# Shaping a minibinder against 3-isopropylmalate dehydratase

The target was 3-isopropylmalate dehydratase, an enzyme of leucine biosynthesis. The site lay across several helices and neighbouring loops, mixing hydrophobic and charged side chains.

Target sequence, possibly one domain of the enzyme: MSELKENIIRGEVYVLTDNIDTDQILSAEYLKINPSTPEGYAQLASLAMCGLPEGSLPFIDENKGKAKYPIIVAGQNFGCGSSREHAVAALGASGVKVVLAQSYARIFFRNCVSTGELLPIAAQARLCDKLVTGDCIEIDVENQTVTLLKQGEKYQTDPIGELANIVTAGGLFSYARATGRIK

Starting minibinder, 64 residues: SVPEYVRRSRAIVRRDGRGQERFLALAFLADLADANREGDEAGMQLALEQFLIMFEIIQEAANQ

Computed backbone of the complex, before any changes:
Amino acid sequence: MSELKENIIRGEVYVLTDNIDTDQILSAEYLKINPSTPEGYAQLASLAMCGLPEGSLPFIDENKGKAKYPIIVAGQNFGCGSSREHAVAALGASGVKVVLAQSYARIFFRNCVSTGELLPIAAQARLCDKLVTGDCIEIDVENQTVTLLKQGEKYQTDPIGELANIVTAGGLFSYARATGRIK
Amino acid sequence: SVPEYVRRSRAIVRRDGRGQERFLALAFLADLADANREGDEAGMQLALEQFLIMFEIIQEAANQ
Repeated sequence: MSELKENIIRGEVYVLTDNIDTDQILSAEYLKINPSTPEGYAQLASLAMCGLPEGSLPFIDENKGKAKYPIIVAGQNFGCGSSREHAVAALGASGVKVVLAQSYARIFFRNCVSTGELLPIAAQARLCDKLVTGDCIEIDVENQTVTLLKQGEKYQTDPIGELANIVTAGGLFSYARATGRIK
Repeated sequence: SVPEYVRRSRAIVRRDGRGQERFLALAFLADLADANREGDEAGMQLALEQFLIMFEIIQEAANQ
């Protein structure tokens, strides 16, 4: 993970494809873990992406119980399947800062923003076909670009507006308190 | 009534909201409608609180 400037996120990517569902992100057998406790949150961190097919490259650094990668790159429909707040919590707890995908399931996108666990960025270009796990990219949230550092190529990301500030504040209610909208 | 509130609120959000802020506000209105159909009072309260925060953001942006 590299040091970040304001609105700049740089790091190594874990590359996935289309239709990464919530079972692949966090198996249903772990839904009993309480993400609201420090112990449950830490336990979920080590379980992020536990449902990936056998033979997938390791996502978790077993020594640290955390993700090896701050950025996931995927294709269409990331977070599909059942509504699963635990999946978003597992990814955030593991240290993922951003998912960069062509599109998101509505409920997964909403859960990312409302909880502030990670930033769900969309790009029309199919970046998962242009990157391999371990490549480094730089995302400029304010200028809405992503740079593939090895290739030297730059792509546009979709506007995210105020939602980036909501995620940075730690979720919708944290944002509302910080901006004086609620107590 | 909740269905009437959702219909009126949806119309305003579609008129005044933009981009991902509009998308998120509409998602919370859908949650409110779903919770109402299921008789989930806690879910209704949560969805309404979330919607009102987004609605304020949208209204402020529309007045800029």

Binder helix 2 faced target R106, F109, R110, V113 and the stretch from I160 to L163. Binder helix 3 faced target L172, F173, Y175, A176 and R181. Structures and outcomes alike came from computation, not experiment. Each candidate was made from the best design so far, called the working design, and compared with it. All changes were to the binder.

## Helix 3 and the R181 loop

In the first candidate, E56→D rendered the binder more potent at binding the target, as predicted. The glutamate on helix 3 had both rested against target R181 and formed a salt bridge with it. Aspartate, one methylene shorter, kept only the bridge. A shorter side chain has less freedom to lose on binding, which may explain the gain. D56 was carried forward.

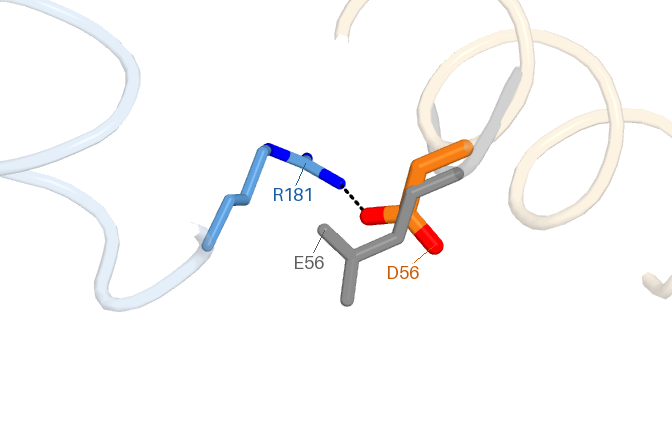
E56→D beside target R181, with the old side chain in gray, the new one in orange and the target residue in blue. Throughout, dashed lines are the polar contacts of just the one model drawn; the discussion ignores those that don't recur across predictions.

The binder was next altered by E49→I/I57→Q, and its modelled grip loosened greatly. On helix 3, E49 had lain against target F173, and I57 against target E162, Y175 and R181. The binder now sat differently, with I49 only grazing target F109, R110 and L163, and Q57 brushing target S114 and F173. Losing a hydrophobic anchor at 57 could have unseated it, though neither change was tested alone. Both were dropped.

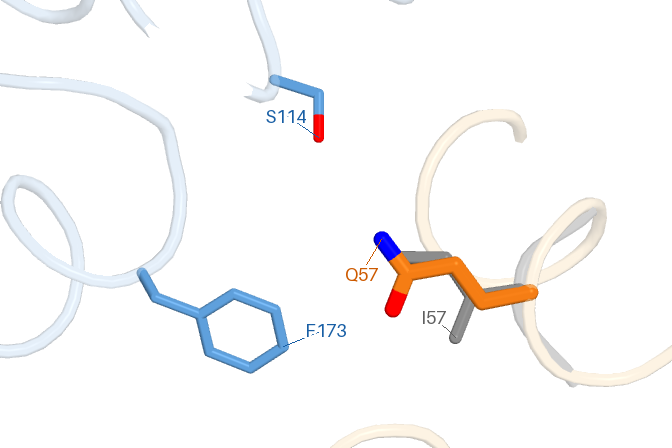
I57→Q with target S114 and F173, the old binder laid onto the new pose.

## The surface from F109 to F173

With E21→R/L46→R/E49→S on the binder, predicted binding fell far below that of the working design. E21, on helix 2, had hydrogen-bonded to the backbone of target E162 and touched target L163, while L46 and E49, on helix 3, had covered target F173. The candidate could not be placed reliably and was discarded. Adding two arginines and removing two acids plausibly suited this arginine-bearing site poorly.

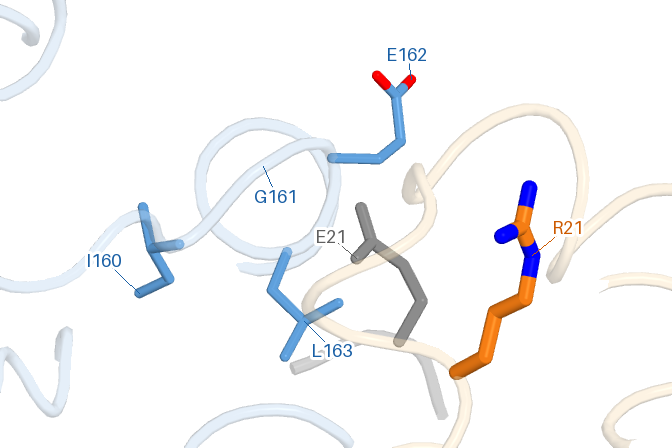
E21→R overlaid on the earlier pose, near target I160, G161, E162 and L163.

For F23→I/Q50→I/I57→Y, the computed call was much worse. Binder F23 had leaned on target R106 and F109, Q50 on target L172 and F173, and I57 on the patch around target Y175. No dependable binding arrangement remained. The lost ring at 23, the branched side chain at 50 or the added bulk at 57 could each have contributed, and none was kept.

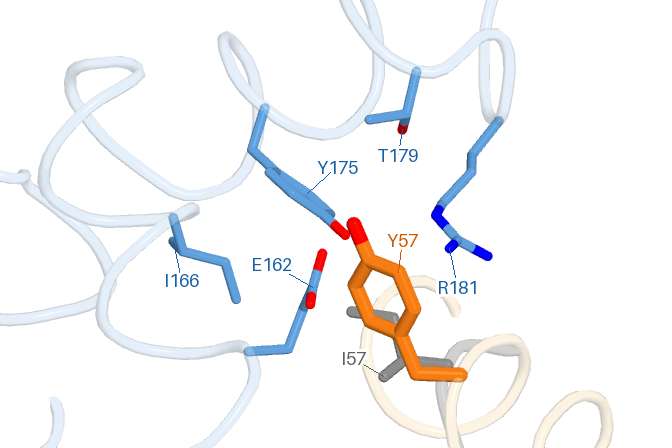
I57→Y overlaid on the earlier pose, among target E162, I166, Y175, T179 and R181.

The predicted interface for Q50→Y/I53→M/I57→Y was likely far worse than that of the working design. These positions formed a stripe along helix 3, with I53 in the middle against target L172, F173 and A176. Two tyrosines and a longer, flexible methionine may have overfilled that face, but the binder's position was too uncertain to show how. The working design stood.

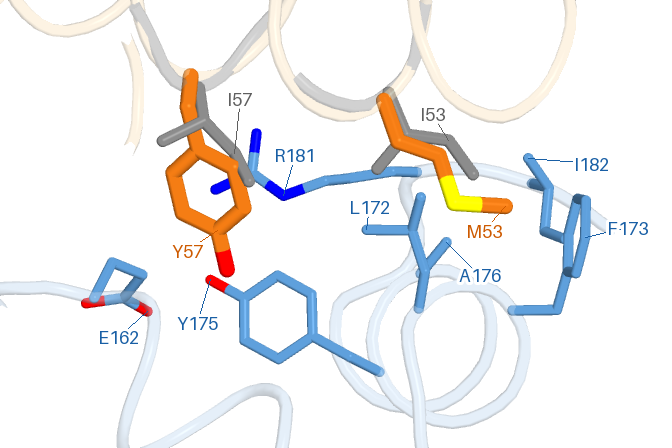
I53→M and I57→Y overlaid on the earlier pose, with target residues including L172, F173, Y175, A176 and R181.

## The charges at R110 and R181

D31→E rendered the binder much less potent in the prediction and was set aside. The aspartate on helix 2 had formed a salt bridge with target R110. Glutamate preserved the bridge and also packed against the arginine, so the contacts did not explain the loss. An extra contact was no guarantee of a better design.

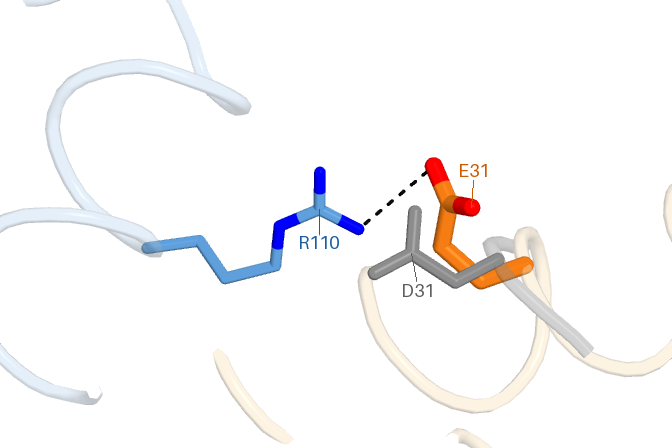
D31→E beside target R110.

The binder was then altered by D31→L/D56→E, and its expected grip was greatly loosened. The two aspartates had paired with target R110 and R181 respectively, and the candidate found no convincing placement. Leucine could not supply a salt bridge, making position 31 a natural suspect, although the candidate also undid the earlier gain at 56. Neither change was retained.

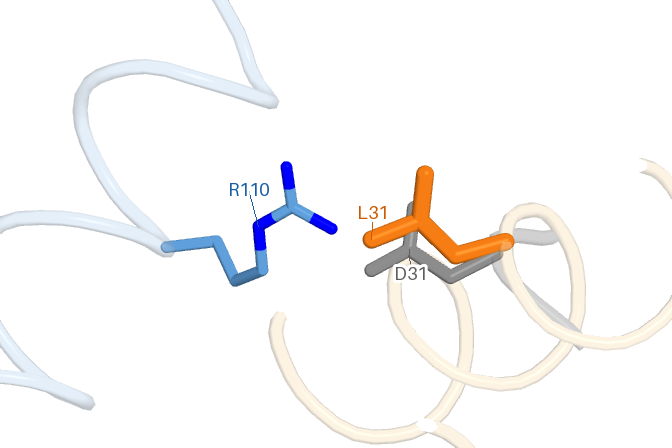
D31→L overlaid on the earlier pose, beside target R110.

With D56→N/I57→F, computed binding was sharply down against the working design. Asparagine removed the charge that had paired with target R181, while phenylalanine put a rigid ring where isoleucine had fitted against target E162, Y175 and R181. Either could have disturbed this end of helix 3. The model gave no trustworthy new contacts, and the candidate was dropped.

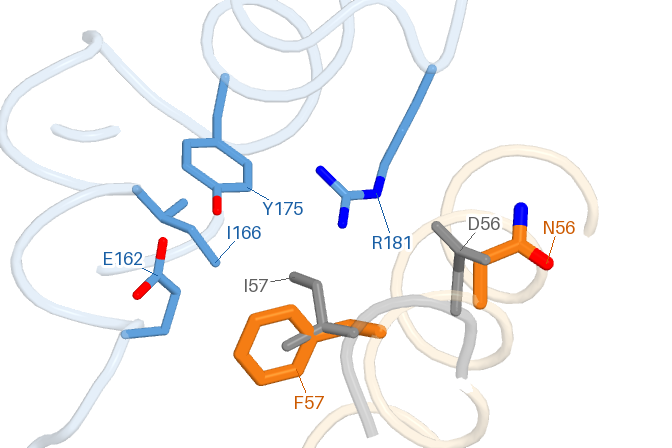
D56→N and I57→F near target E162, I166, Y175 and R181.

## Helix 2 and the target's arginines

For Q20→A/A27→T, the predicted verdict was better. On helix 2, Q20 had touched target F109 and I160, whereas alanine lay against target I160 and L163. Two turns along, A27 had met only target R106, and threonine reached target R110 as well. A small nonpolar group may have suited the first patch while a larger side chain filled space at the second. Their contributions could not be separated, and both entered the working design.

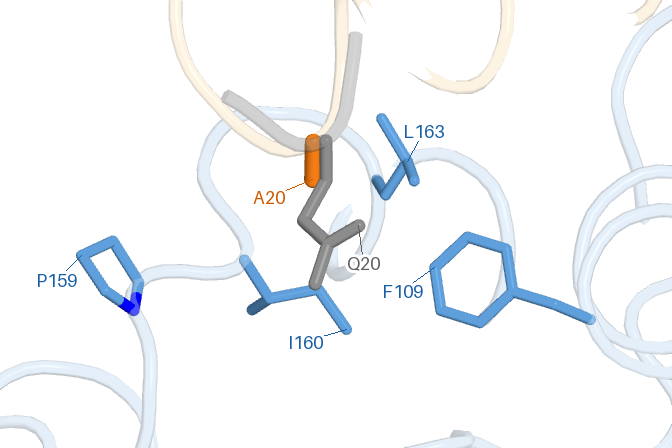
Q20→A among target F109, P159, I160 and L163.

The modelled interface for D31→E/D56→E was likely about equal to that of the new working design. The glutamates kept their respective salt bridges to target R110 and R181 and added packing against them. Binder Q50 also gained a hydrogen bond to target R110, and binder M54 a contact with target L163. Each glutamate had earlier fared worse than aspartate, so the tie suggested that their effects depended on their surroundings, now including A20 and T27. The working design kept both aspartates.

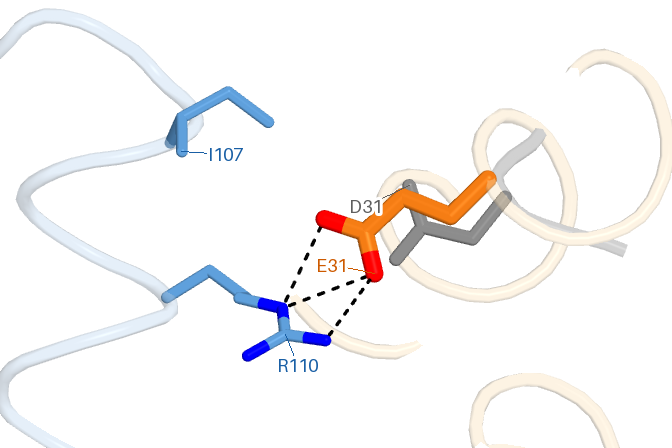
D31→E with target I107 and R110.

## Around E162 and L163

I57→M rendered the binder less potent, according to the prediction. Methionine preserved the isoleucine's contacts with target E162, Y175 and R181 and extended to target I166, but binder E21 stopped packing against target E162. The longer, more flexible chain may have gained reach at the expense of the fit nearby. I57 stayed.

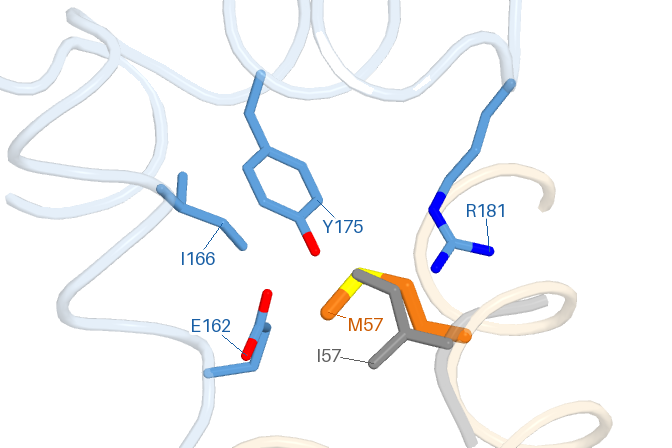
I57→M among target E162, I166, Y175 and R181.

When the binder was altered by E21→D/L24→P, its computed grip became far looser. E21 had hydrogen-bonded to the backbone of target E162, and L24 had nestled against target R110, V113 and L163. The candidate had no well-defined seat on the target and was rejected. Proline lacks the backbone hydrogen that a helix needs and probably distorted helix 2, though the shorter acid at 21 may also have fallen short of its partner.

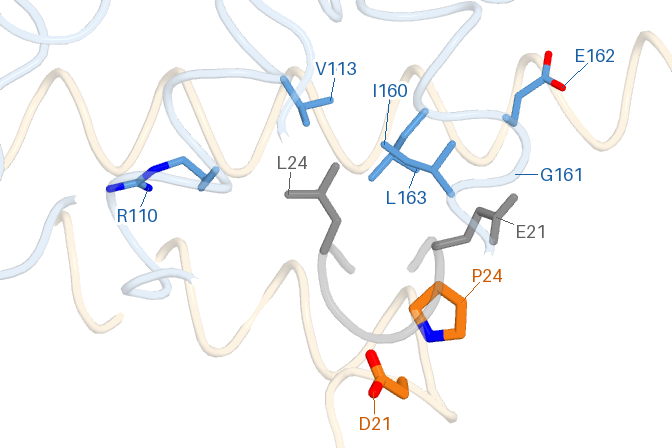
E21→D and L24→P overlaid on the earlier pose, with target R110, V113 and I160 through L163.

## Between R110 and F173

With F23→A/Q50→W/E60→D on the binder, predicted binding dropped steeply. Alanine at 23 lost the ring's contacts with target R106 and F109 and made no lasting replacement, and binder E21 lost its packing on target L163. W50 still met target L172 and F173 and added target S114, while D60 kept the salt bridge to target R181. The missing phenylalanine was the most visible loss, but not a proven cause. The working design was unchanged.

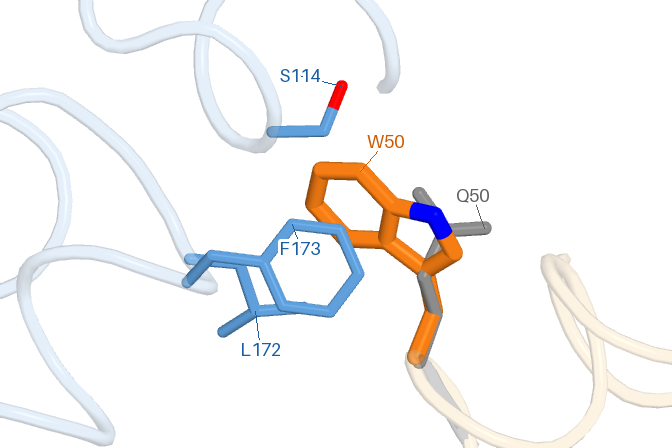
Q50→W with target S114, L172 and F173.

For S9→A/D31→E/Q50→E, the computed call was better. Position 9, on helix 1, had no stable target contact before or after. E31 kept the salt bridge to target R110 and added packing. E50 retained the glutamine's contacts with target L172 and F173, and its new charge formed another bridge to R110. Holding that arginine from both helices offered a plausible reason for the gain, although no variant isolated it. All three changes were carried forward.

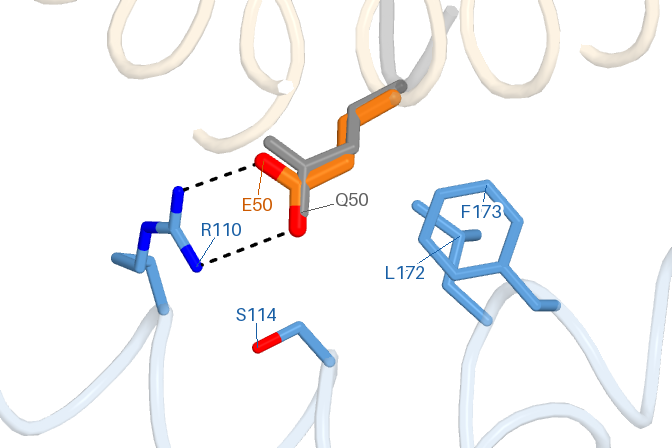
Q50→E with target R110, S114, L172 and F173.

The predicted interface for E31→D/I53→V was likely much worse than that of the working design. D31 formed salt bridges with both target R106 and R110 but no longer packed on R110. V53 touched target L172, F173 and A176, just as isoleucine had. Each side chain lost a carbon, so the fit may have slackened, but the contacts did not clearly account for so large a fall. E31 and I53 remained.

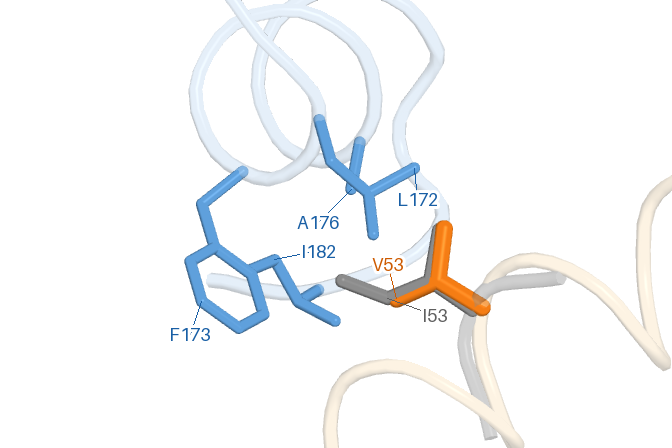
I53→V among target L172, F173, A176 and I182.

## The R106 and F109 edge

P3→E/F23→R/L26→E rendered the binder far less potent in the model. Position 3, on helix 1, made no persistent target contact, and position 26, on helix 2, only skimmed target R106 in either form. R23 still touched target F109 but traded packing on target R106 for a salt bridge with target D158. Binder R18 gained contacts with target Q124 and D158, and binder A20 with target F109. Meanwhile, binder E21 lost its backbone hydrogen bond to target E162 and its packing on E162 and L163. The new contacts apparently did not repay those losses, and the changes were discarded.

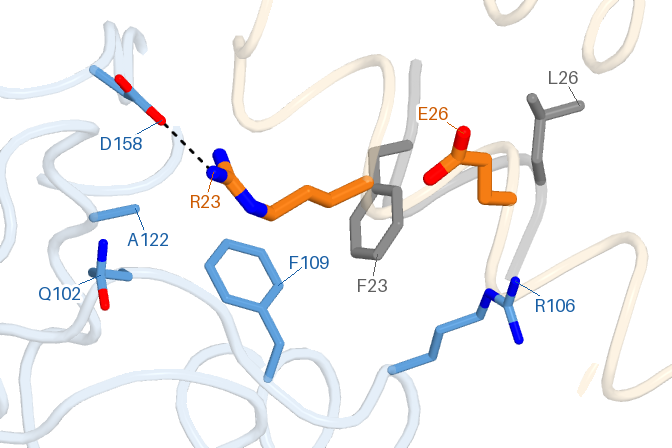
F23→R and L26→E with target Q102, R106, F109, A122 and D158.

## The interface as a whole

The best design was the one produced by S9→A/D31→E/Q50→E. In all, it differed from the start by S9→A/Q20→A/A27→T/D31→E/Q50→E/E56→D. It was predicted to bind far better than the starting design, with a confidently modelled interface.

Final sequence: SVPEYVRRARAIVRRDGRGAERFLALTFLAELADANREGDEAGMQLALEEFLIMFDIIQEAANQ

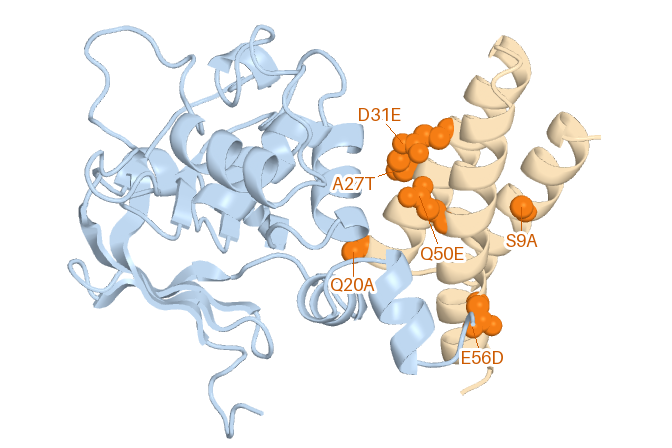
The final complex, with the target in pale blue, the binder in pale orange and side chains that differ from the start as orange spheres.

The predictions favored a hydrophobic face spread over two binder helices. Helix 2 supplied aromatic F23 against target R106 and F109, L24 against target R110, V113 and L163, and F28 against target R110 and L172. Small A20 and T27 were favored as a pair, with T27 finally hydrogen-bonding to target R106. On helix 3, L46, E49, I53 and M54 covered the patch formed by target L172 and F173, and branched I57 sat against target Y175.

Around that face, the predictions favored well-placed binder acids: E31 and E50 together at target R110, D56 and E60 at target R181, and E21 at the backbone of target E162. Length mattered as well as charge. Aspartate beat glutamate at 56 when tested alone, whereas the preference at 31 seemed to depend on the rest of the design.

The predictions disfavored methionine at 57. They also went against candidates that replaced F23, E21 or I53, put proline in helix 2, removed the charge at 31 or 56, or placed aromatic rings at 50 or 57. Those warnings came from combined changes, so they applied more firmly to the combinations than to any single residue.